# Side chain by side chain: a nanobody against a YlxR protein

The target, a YlxR domain-containing protein from Actinomycetes: MAGPTRTCVGCRSRVPASDLLRFVAVGSEGDLRLQPDPSRRLPGRGAHLHPDPACFAQAERRRAFGRALRLTGVADTGLLAEHIRAVSVPRGTTDDGAVSAPSMSSKVGRPR

The starting binder, a 112-residue nanobody: EVQLVESGGGLVQAGGSLRLSCVASGITVSNRFLAWYRQPPGNERDWVATILAGMIVYADSVKGRFTVSRDNAKNTLYLQMNSLEPEDTATYYCWDRKNKIWGQGTLVTVSS

Co-folded model of the target and the binder:
Amino acid sequence: MAGPTRTCVGCRSRVPASDLLRFVAVGSEGDLRLQPDPSRRLPGRGAHLHPDPACFAQAERRRAFGRALRLTGVADTGLLAEHIRAVSVPRGTTDDGAVSAPSMSSKVGRPR
Amino acid sequence: EVQLVESGGGLVQAGGSLRLSCVASGITVSNRFLAWYRQPPGNERDWVATILAGMIVYADSVKGRFTVSRDNAKNTLYLQMNSLEPEDTATYYCWDRKNKIWGQGTLVTVSS
């Protein structure tokens, strides 16, 4: 079976859970933070998000994190944001180092 | 096989405008997670904007100046860039998240 589906709290799309980053709230009242859980091992209520800056920005704008995790206060999103940036920053090619892009330069002024 | 081809880059004076195109083949642009990234000279590739089902999300640095749209009949994603600043100088890339495919990039140079 293709594993379970989950909803991204940012874009609200239902996709396979393997496409999403799980995160949980950790800490105590007044000092909550969102902890990335890429191994899905952390206990507690989790929520899911595409590891993509667009979905993170949308979730922040919509205040989706607190709602999804049923928080009574504001949680620090810094660790989650840093994790998403780290895994979503492309290196121009894959991490395997294979570069097969044809010409990438000198396309300025393409007619038509 | 999936290909993304950017065009429309060039030299423009500060305050000017450019429209970038990303023509897709092997996928359709409708209902697709597609993004624009840019890589300033000597720097990491940075997220610019993403179009996803029902919404478009922008990085704060370009919000209000850049507009993403798509033309399903031409299978093309656009980035309209207005009020350009020298800090917008970069190679701009189109990105398909599902297949993890980059375009070749198109260079935008903004002179003062």

Both chains are numbered sequentially, without an antibody numbering scheme. All structures, and all verdicts on binding, were computed rather than measured.

The site centered on a helical stretch of the target containing Pro53, Ala54 and Cys55, with Cys11, His50 and Asp52 in nearby loops. The nanobody met it with all three CDR loops and part of its framework: Trp47 lay against target Pro53 and Ala54, Trp102 against target Pro90, and Glu44 and Asp46 formed salt bridges with target Arg85.

Each round altered the working design, the best sequence so far, and was compared with it.

## Round 1: Threonine 50 to leucine, leucine 52 to valine

In the binder's CDR2, Thr50 rested on target Ala54 and Leu52 on target Cys11. Under these replacements, predicted binding was far worse. The variant had no reliable placement on the target, leaving no contacts to show which change mattered.

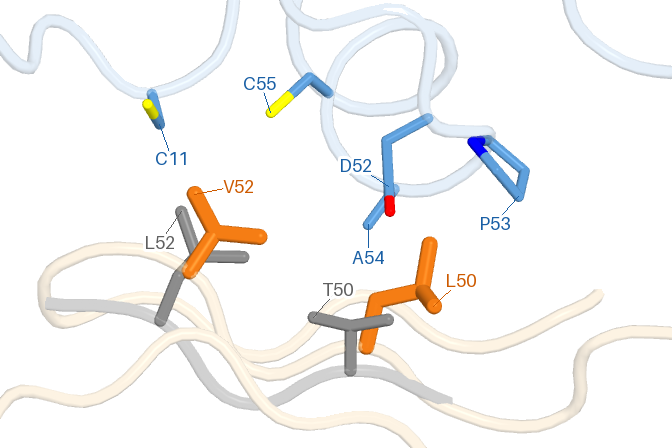
Leu50 and Val52 overlaid on the earlier pose near target Cys11 and Ala54, with old side chains gray, new ones orange and target residues blue. Only one of the repeated predictions is pictured each time, with dashes for its possible hydrogen bonds; the text counts only contacts that most of the models share.

## Round 2: Alanine 53 to serine

Binder Ala53, in CDR2, had no lasting contact with the target. Incorporating serine was predicted to leave affinity about the same. The pose shifted, but the added hydroxyl found no steady partner, and alanine stayed.

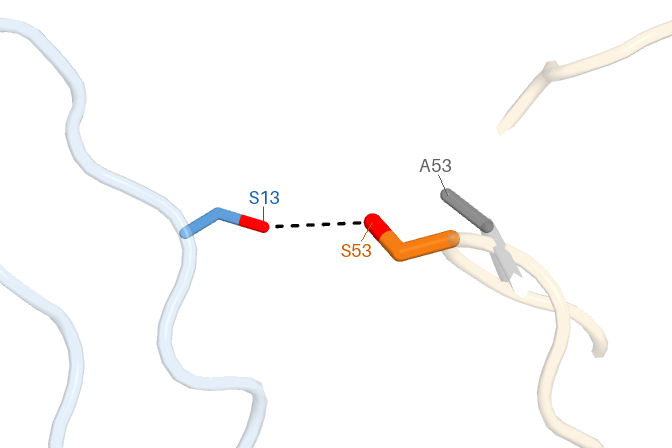
Alanine 53 to serine near target Ser13, with the old binder overlaid on the new pose.

## Round 3: Phenylalanine 33 to isoleucine, threonine 50 to leucine

The binder's Phe33, in CDR1, lay against target Cys55, and its Thr50 against target Ala54. In simulations, the variant bound far less favorably than the working design. No dependable pose emerged. Losing a flat ring and enlarging position 50 could each have spoiled the fit.

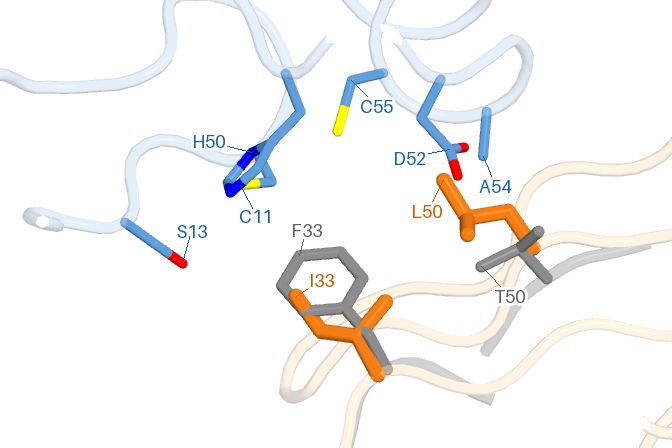
Ile33 and Leu50 overlaid on the earlier pose near target Ala54 and Cys55.

## Round 4: Leucine 52 to valine, valine 57 to histidine

These CDR2 positions touched target Cys11 and Ala54, respectively. The variant's predicted binding fell far short of the working design's, and its placement was uncertain. Histidine's polar ring may be a poor partner for an alanine methyl group, though it was not tested alone.

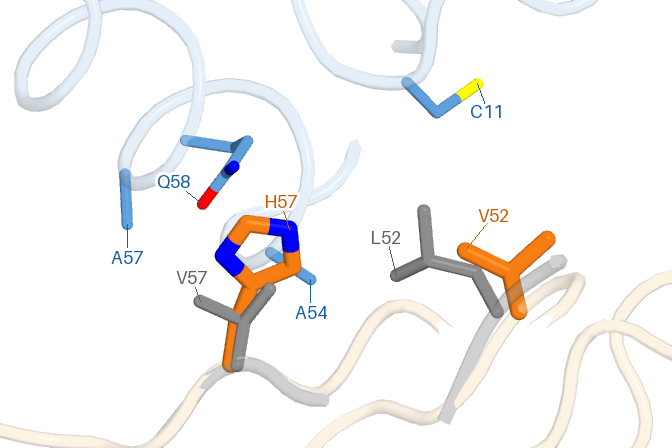
Val52 and His57 overlaid on the earlier pose near target Cys11, Ala54 and Gln58.

## Round 5: Threonine 50 to phenylalanine

Consider a large ring where binder Thr50 met target Ala54. Relative to the working design, predicted affinity was lowered. Without a trustworthy pose the reason is an inference, but the space against the helix was probably too tight.

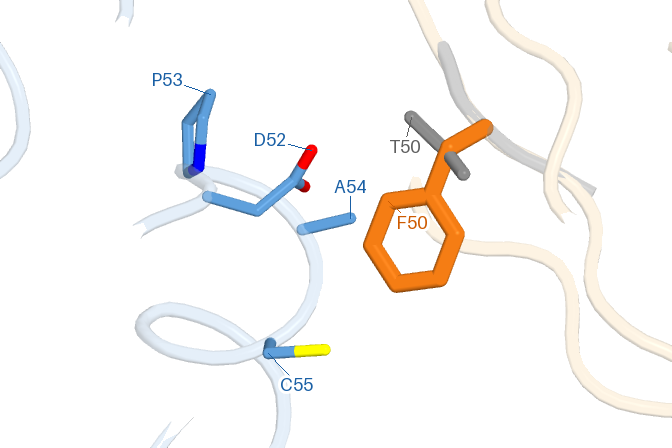
Phe50 overlaid on the earlier pose near target Pro53, Ala54 and Cys55.

## Round 6: Methionine 55 to arginine, arginine 97 to tyrosine

Binder Met55, in CDR2, touched target Cys11 and Gln58. Arg97, in CDR3, lay against target His50 and formed a salt bridge with target Asp52. Under the two replacements, computed binding was much worse, with no settled pose. One put a charge at a greasy contact and the other removed an ion pair; either could have been costly.

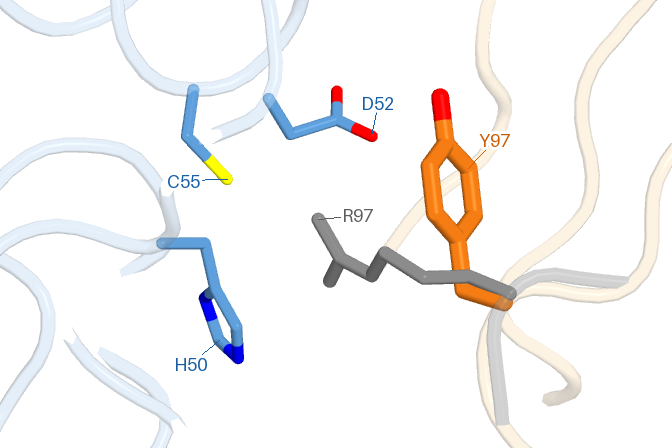
Arginine 97 to tyrosine overlaid on the earlier pose near target His50 and Asp52.

## Round 7: Threonine 50 to leucine, leucine 52 to tyrosine

The original residues contacted target Ala54 and Cys11, respectively. Incorporating two larger side chains was predicted to reduce affinity sharply. The complex could not be modelled with confidence. Leu50 had now appeared with three different partners, each time faring badly, which made it a suspect.

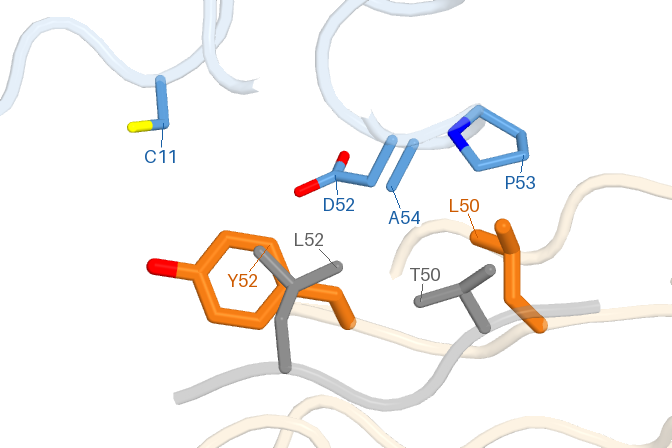
Leu50 and Tyr52 near target Cys11 and Ala54.

## Round 8: Phenylalanine 33 to isoleucine, threonine 50 to valine

Binder Phe33 and Thr50 covered target Cys55 and Ala54. In simulations, this variant bound much less favorably and had no clear pose. Valine is about threonine's size, so crowding at position 50 seemed an unlikely cause; the missing ring or hydroxyl was more plausible.

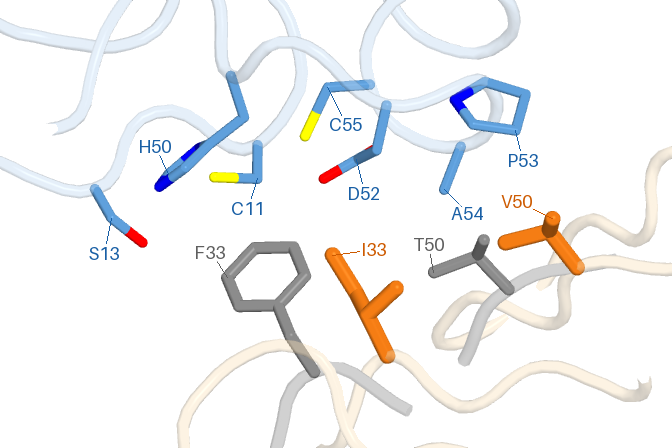
Ile33 and Val50 near target Ala54 and Cys55.

## Round 9: Phenylalanine 33 to leucine

This replacement isolated the binder's ring over target Cys55. The variant underperformed the working design in predicted binding, and its position on the target was unresolved. Since leucine is also hydrophobic, the site probably favored a broad, flat face over greasiness alone.

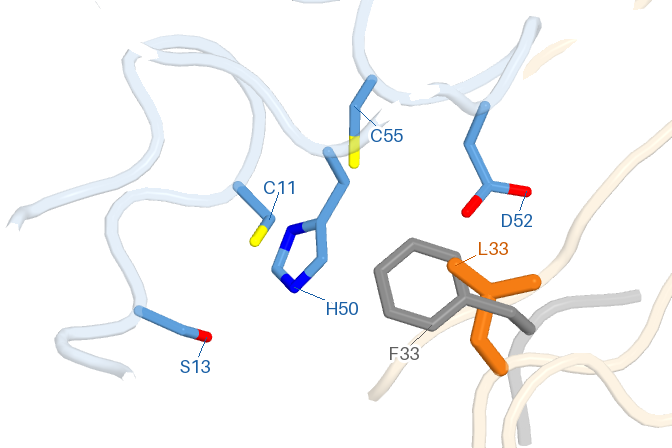
Leu33 near target His50, Asp52 and Cys55.

## Round 10: Valine 57 to threonine

Consider swapping a methyl for a hydroxyl where binder Val57 touched target Ala54. Predicted affinity was greatly lowered, and no convincing pose remained. The two side chains have nearly the same shape, which suggests that this contact needed to stay nonpolar.

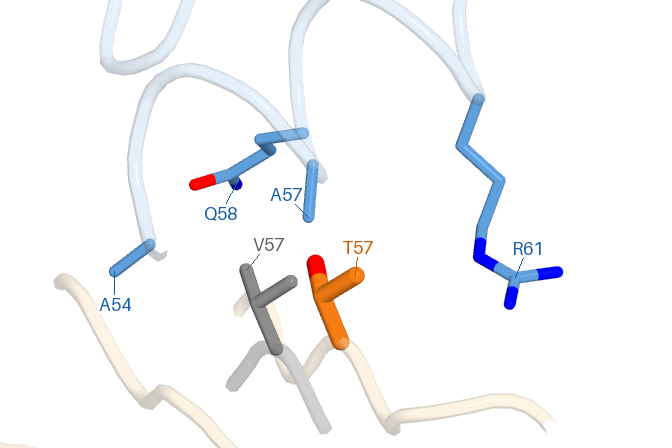
Thr57 near target Ala54, Ala57 and Gln58.

## Round 11: Threonine 50 to serine

Binder Thr50 sat against target Ala54. Under this replacement, computed binding was essentially unaffected. The nanobody adopted a different pose, with Ser50 only grazing Ala54. A small, hydroxyl-bearing residue apparently sufficed, but it offered no gain, so threonine stayed.

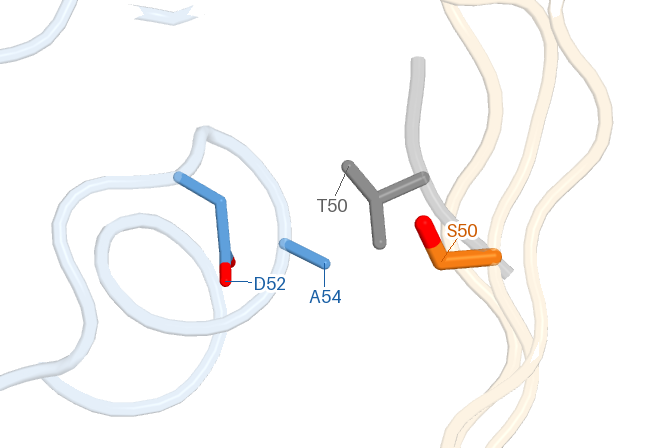
Ser50 near target Asp52 and Ala54.

## Round 12: Phenylalanine 33 to tyrosine, leucine 52 to isoleucine

The original side chains met target Cys55 and Cys11, respectively. Incorporating these close relatives was predicted to reduce affinity. No reliable pose explained why, but keeping a ring at position 33 was evidently no guarantee.

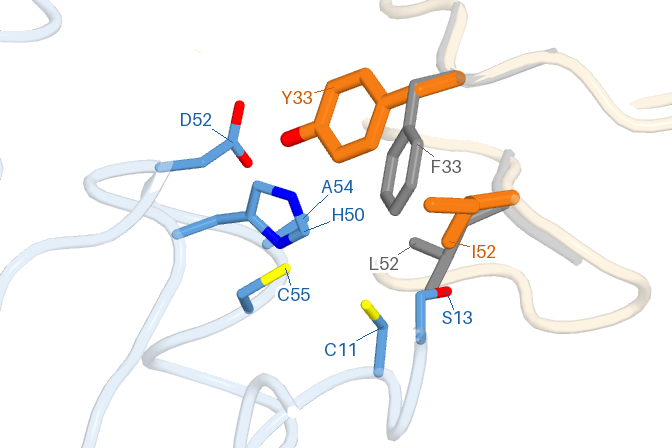
Tyr33 and Ile52 overlaid on the earlier pose near target Cys11 and Cys55.

## Round 13: Threonine 50 to tryptophan, arginine 97 to histidine

Binder Thr50 touched target Ala54, while Arg97 engaged target His50 and Asp52. In simulations, the variant bound far less favorably, without a well-defined pose. Tryptophan may have crowded the helix, and histidine, shorter and mostly neutral, would be a poor stand-in for arginine in a salt bridge.

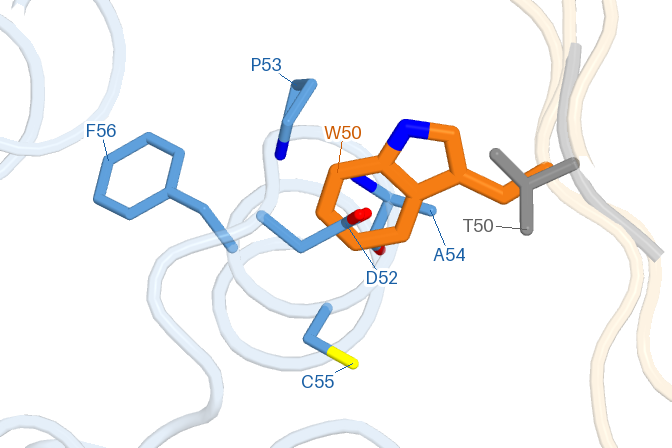
Threonine 50 to tryptophan overlaid on the earlier pose near target Pro53, Ala54 and Cys55.

## Round 14: Phenylalanine 33 to tryptophan, glycine 54 to glutamate

Binder Phe33 contacted target Cys55; Gly54, in CDR2, had no steady partner. The variant outperformed the working design in predicted binding and took its place, carrying both replacements forward.

In a shifted pose, Trp33 spread across target His50, Asp52 and Cys55, while Glu54 made no lasting contact. The wider ring is a tempting explanation, but glutamate could have reshaped its loop, and neither change was tested alone.

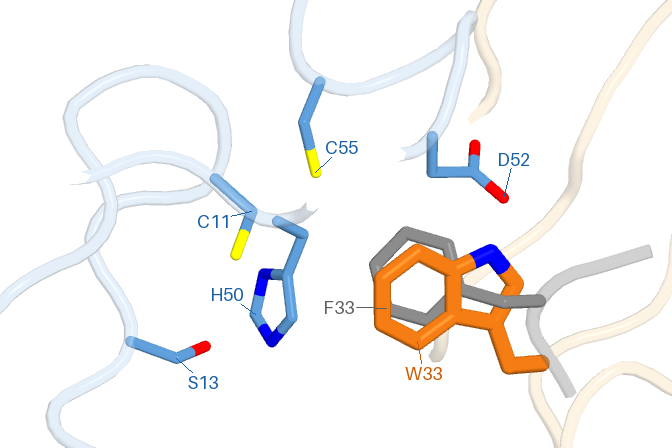
Phenylalanine 33 to tryptophan near target His50, Asp52 and Cys55.

## Round 15: Leucine 52 to phenylalanine, arginine 97 to lysine

Binder Leu52 now only brushed target Cys11, and Arg97 still paired with target Asp52. With both replaced, predicted affinity was lowered. The pose shifted, Phe52 and Trp33 both settled against Cys11, and Lys97 kept the salt bridge. Those contacts did not explain the decline.

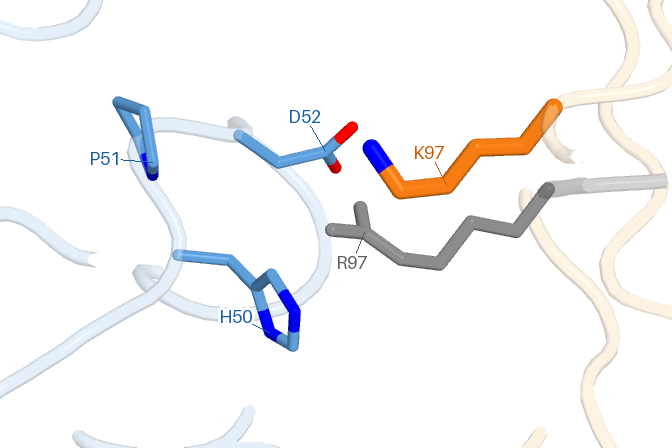
Arginine 97 to lysine near target His50 and Asp52.

## Round 16: Leucine 52 to threonine

Binder Leu52 made just a glancing contact with target Cys11. Under this replacement, predicted binding was better, and the variant became the working design.

Thr52 had no steady target contact, and the pose moved again. The benefit was presumably indirect: a smaller, polar residue may have suited a position that no longer buried much surface, letting its neighbors settle.

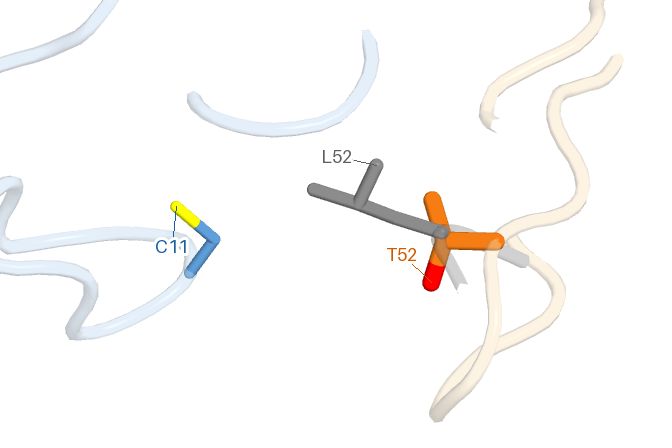
Leucine 52 to threonine near target Cys11.

## Round 17: Threonine 50 to methionine, valine 57 to methionine

Both binder residues rested on target Ala54. Incorporating the methionines was predicted to reduce affinity severely, and no credible pose was found. Two long side chains may have been too much around one small alanine.

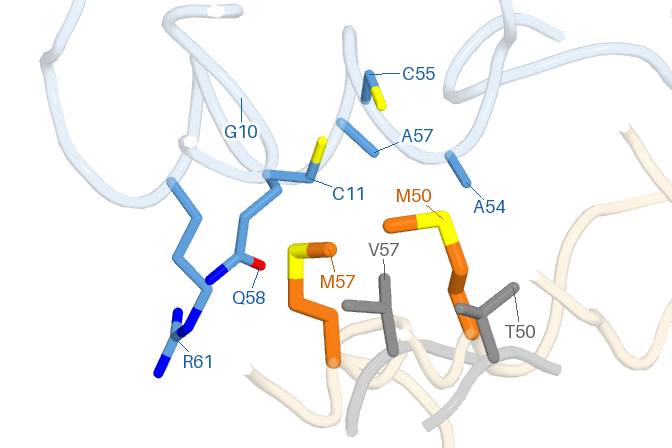
Met50 and Met57 near target Ala54, Cys55 and Gln58.

## Round 18: Asparagine 31 to aspartate, arginine 97 to tyrosine

Binder Asn31, in CDR1, had no steady contact, and Arg97 by now touched target His50 and Asp52 only lightly. In simulations, the variant bound far less favorably than the working design.

Asp31 found no partner, Tyr97 lay against Asp52, and the pose shifted, with binder Asp46 losing its salt bridge to target Arg85. Both replacements made the binder more negative, perhaps unhelpfully so near the acidic Asp52.

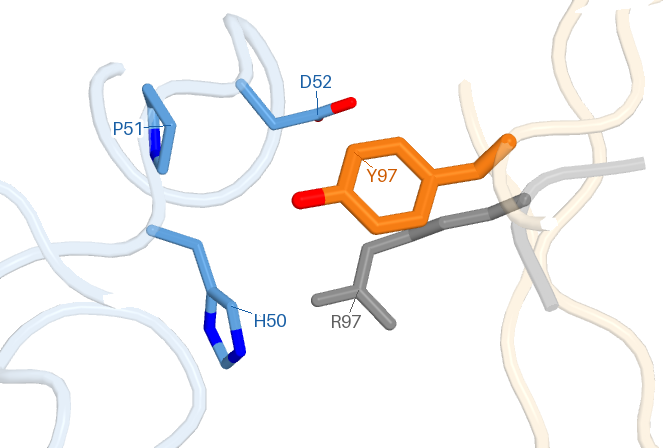
Arginine 97 to tyrosine near target His50 and Asp52.

## Round 19: Valine 57 to alanine, tyrosine 58 to arginine

Binder Val57 touched target Ala54, and the backbone of neighboring Tyr58 hydrogen-bonded to target Arg61. The variant's predicted binding trailed the working design's.

In a shifted pose, binder Ala57 and Met55 both met target Ala54, but Arg58 merely skimmed target Ala57. The hydrogen bond was gone, as was the salt bridge from binder Glu44 to target Arg85. A positive charge near Arg61 may have contributed.

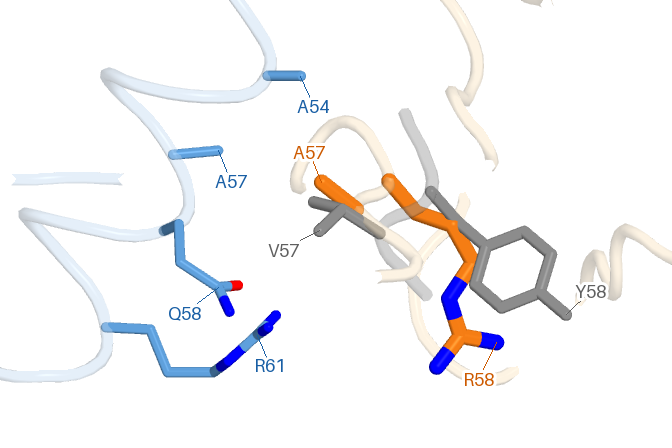
Ala57 and Arg58 near target Ala54, Ala57 and Arg61.

## The resulting design

The best design overall came from round 16: EVQLVESGGGLVQAGGSLRLSCVASGITVSNRWLAWYRQPPGNERDWVATITAEMIVYADSVKGRFTVSRDNAKNTLYLQMNSLEPEDTATYYCWDRKNKIWGQGTLVTVSS

It carried Trp33, Thr52 and Glu54, and was predicted to bind far better than the starting nanobody. Confidence in its modelled interface was moderate.

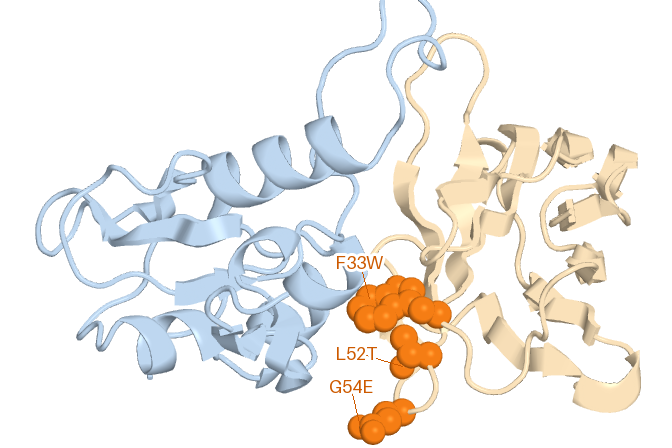
The final complex, with the target pale blue, the binder pale orange and the side chains that differ from the start as orange spheres.

## What this target wants

The predictions favored a close fit around target Ala54, supplied by binder Trp47, Thr50 and Val57. Position 50 did best small and hydroxyl-bearing, and position 57 as nonpolar valine. A broad ring at binder position 33 covered target Asp52 and Cys55, with tryptophan succeeding alongside Glu54. Binder Met55 covered target Cys11, while position 52 did well as threonine without a steady contact of its own.

Around that core, the favored design offered acids to the target's arginines: Glu44 and Asp46 to Arg85, and Asp60 to Arg61, although binder Lys63 remained near that same positive charge. The binder's Tyr58 backbone also bonded to Arg61, and its Trp102 rested on target Pro90.

The predictions argued against bulk at binder position 50, a polar residue at 57 and an aliphatic one at 33. They also suggested keeping Arg97, since every variant replacing it fared worse, though always with a second change.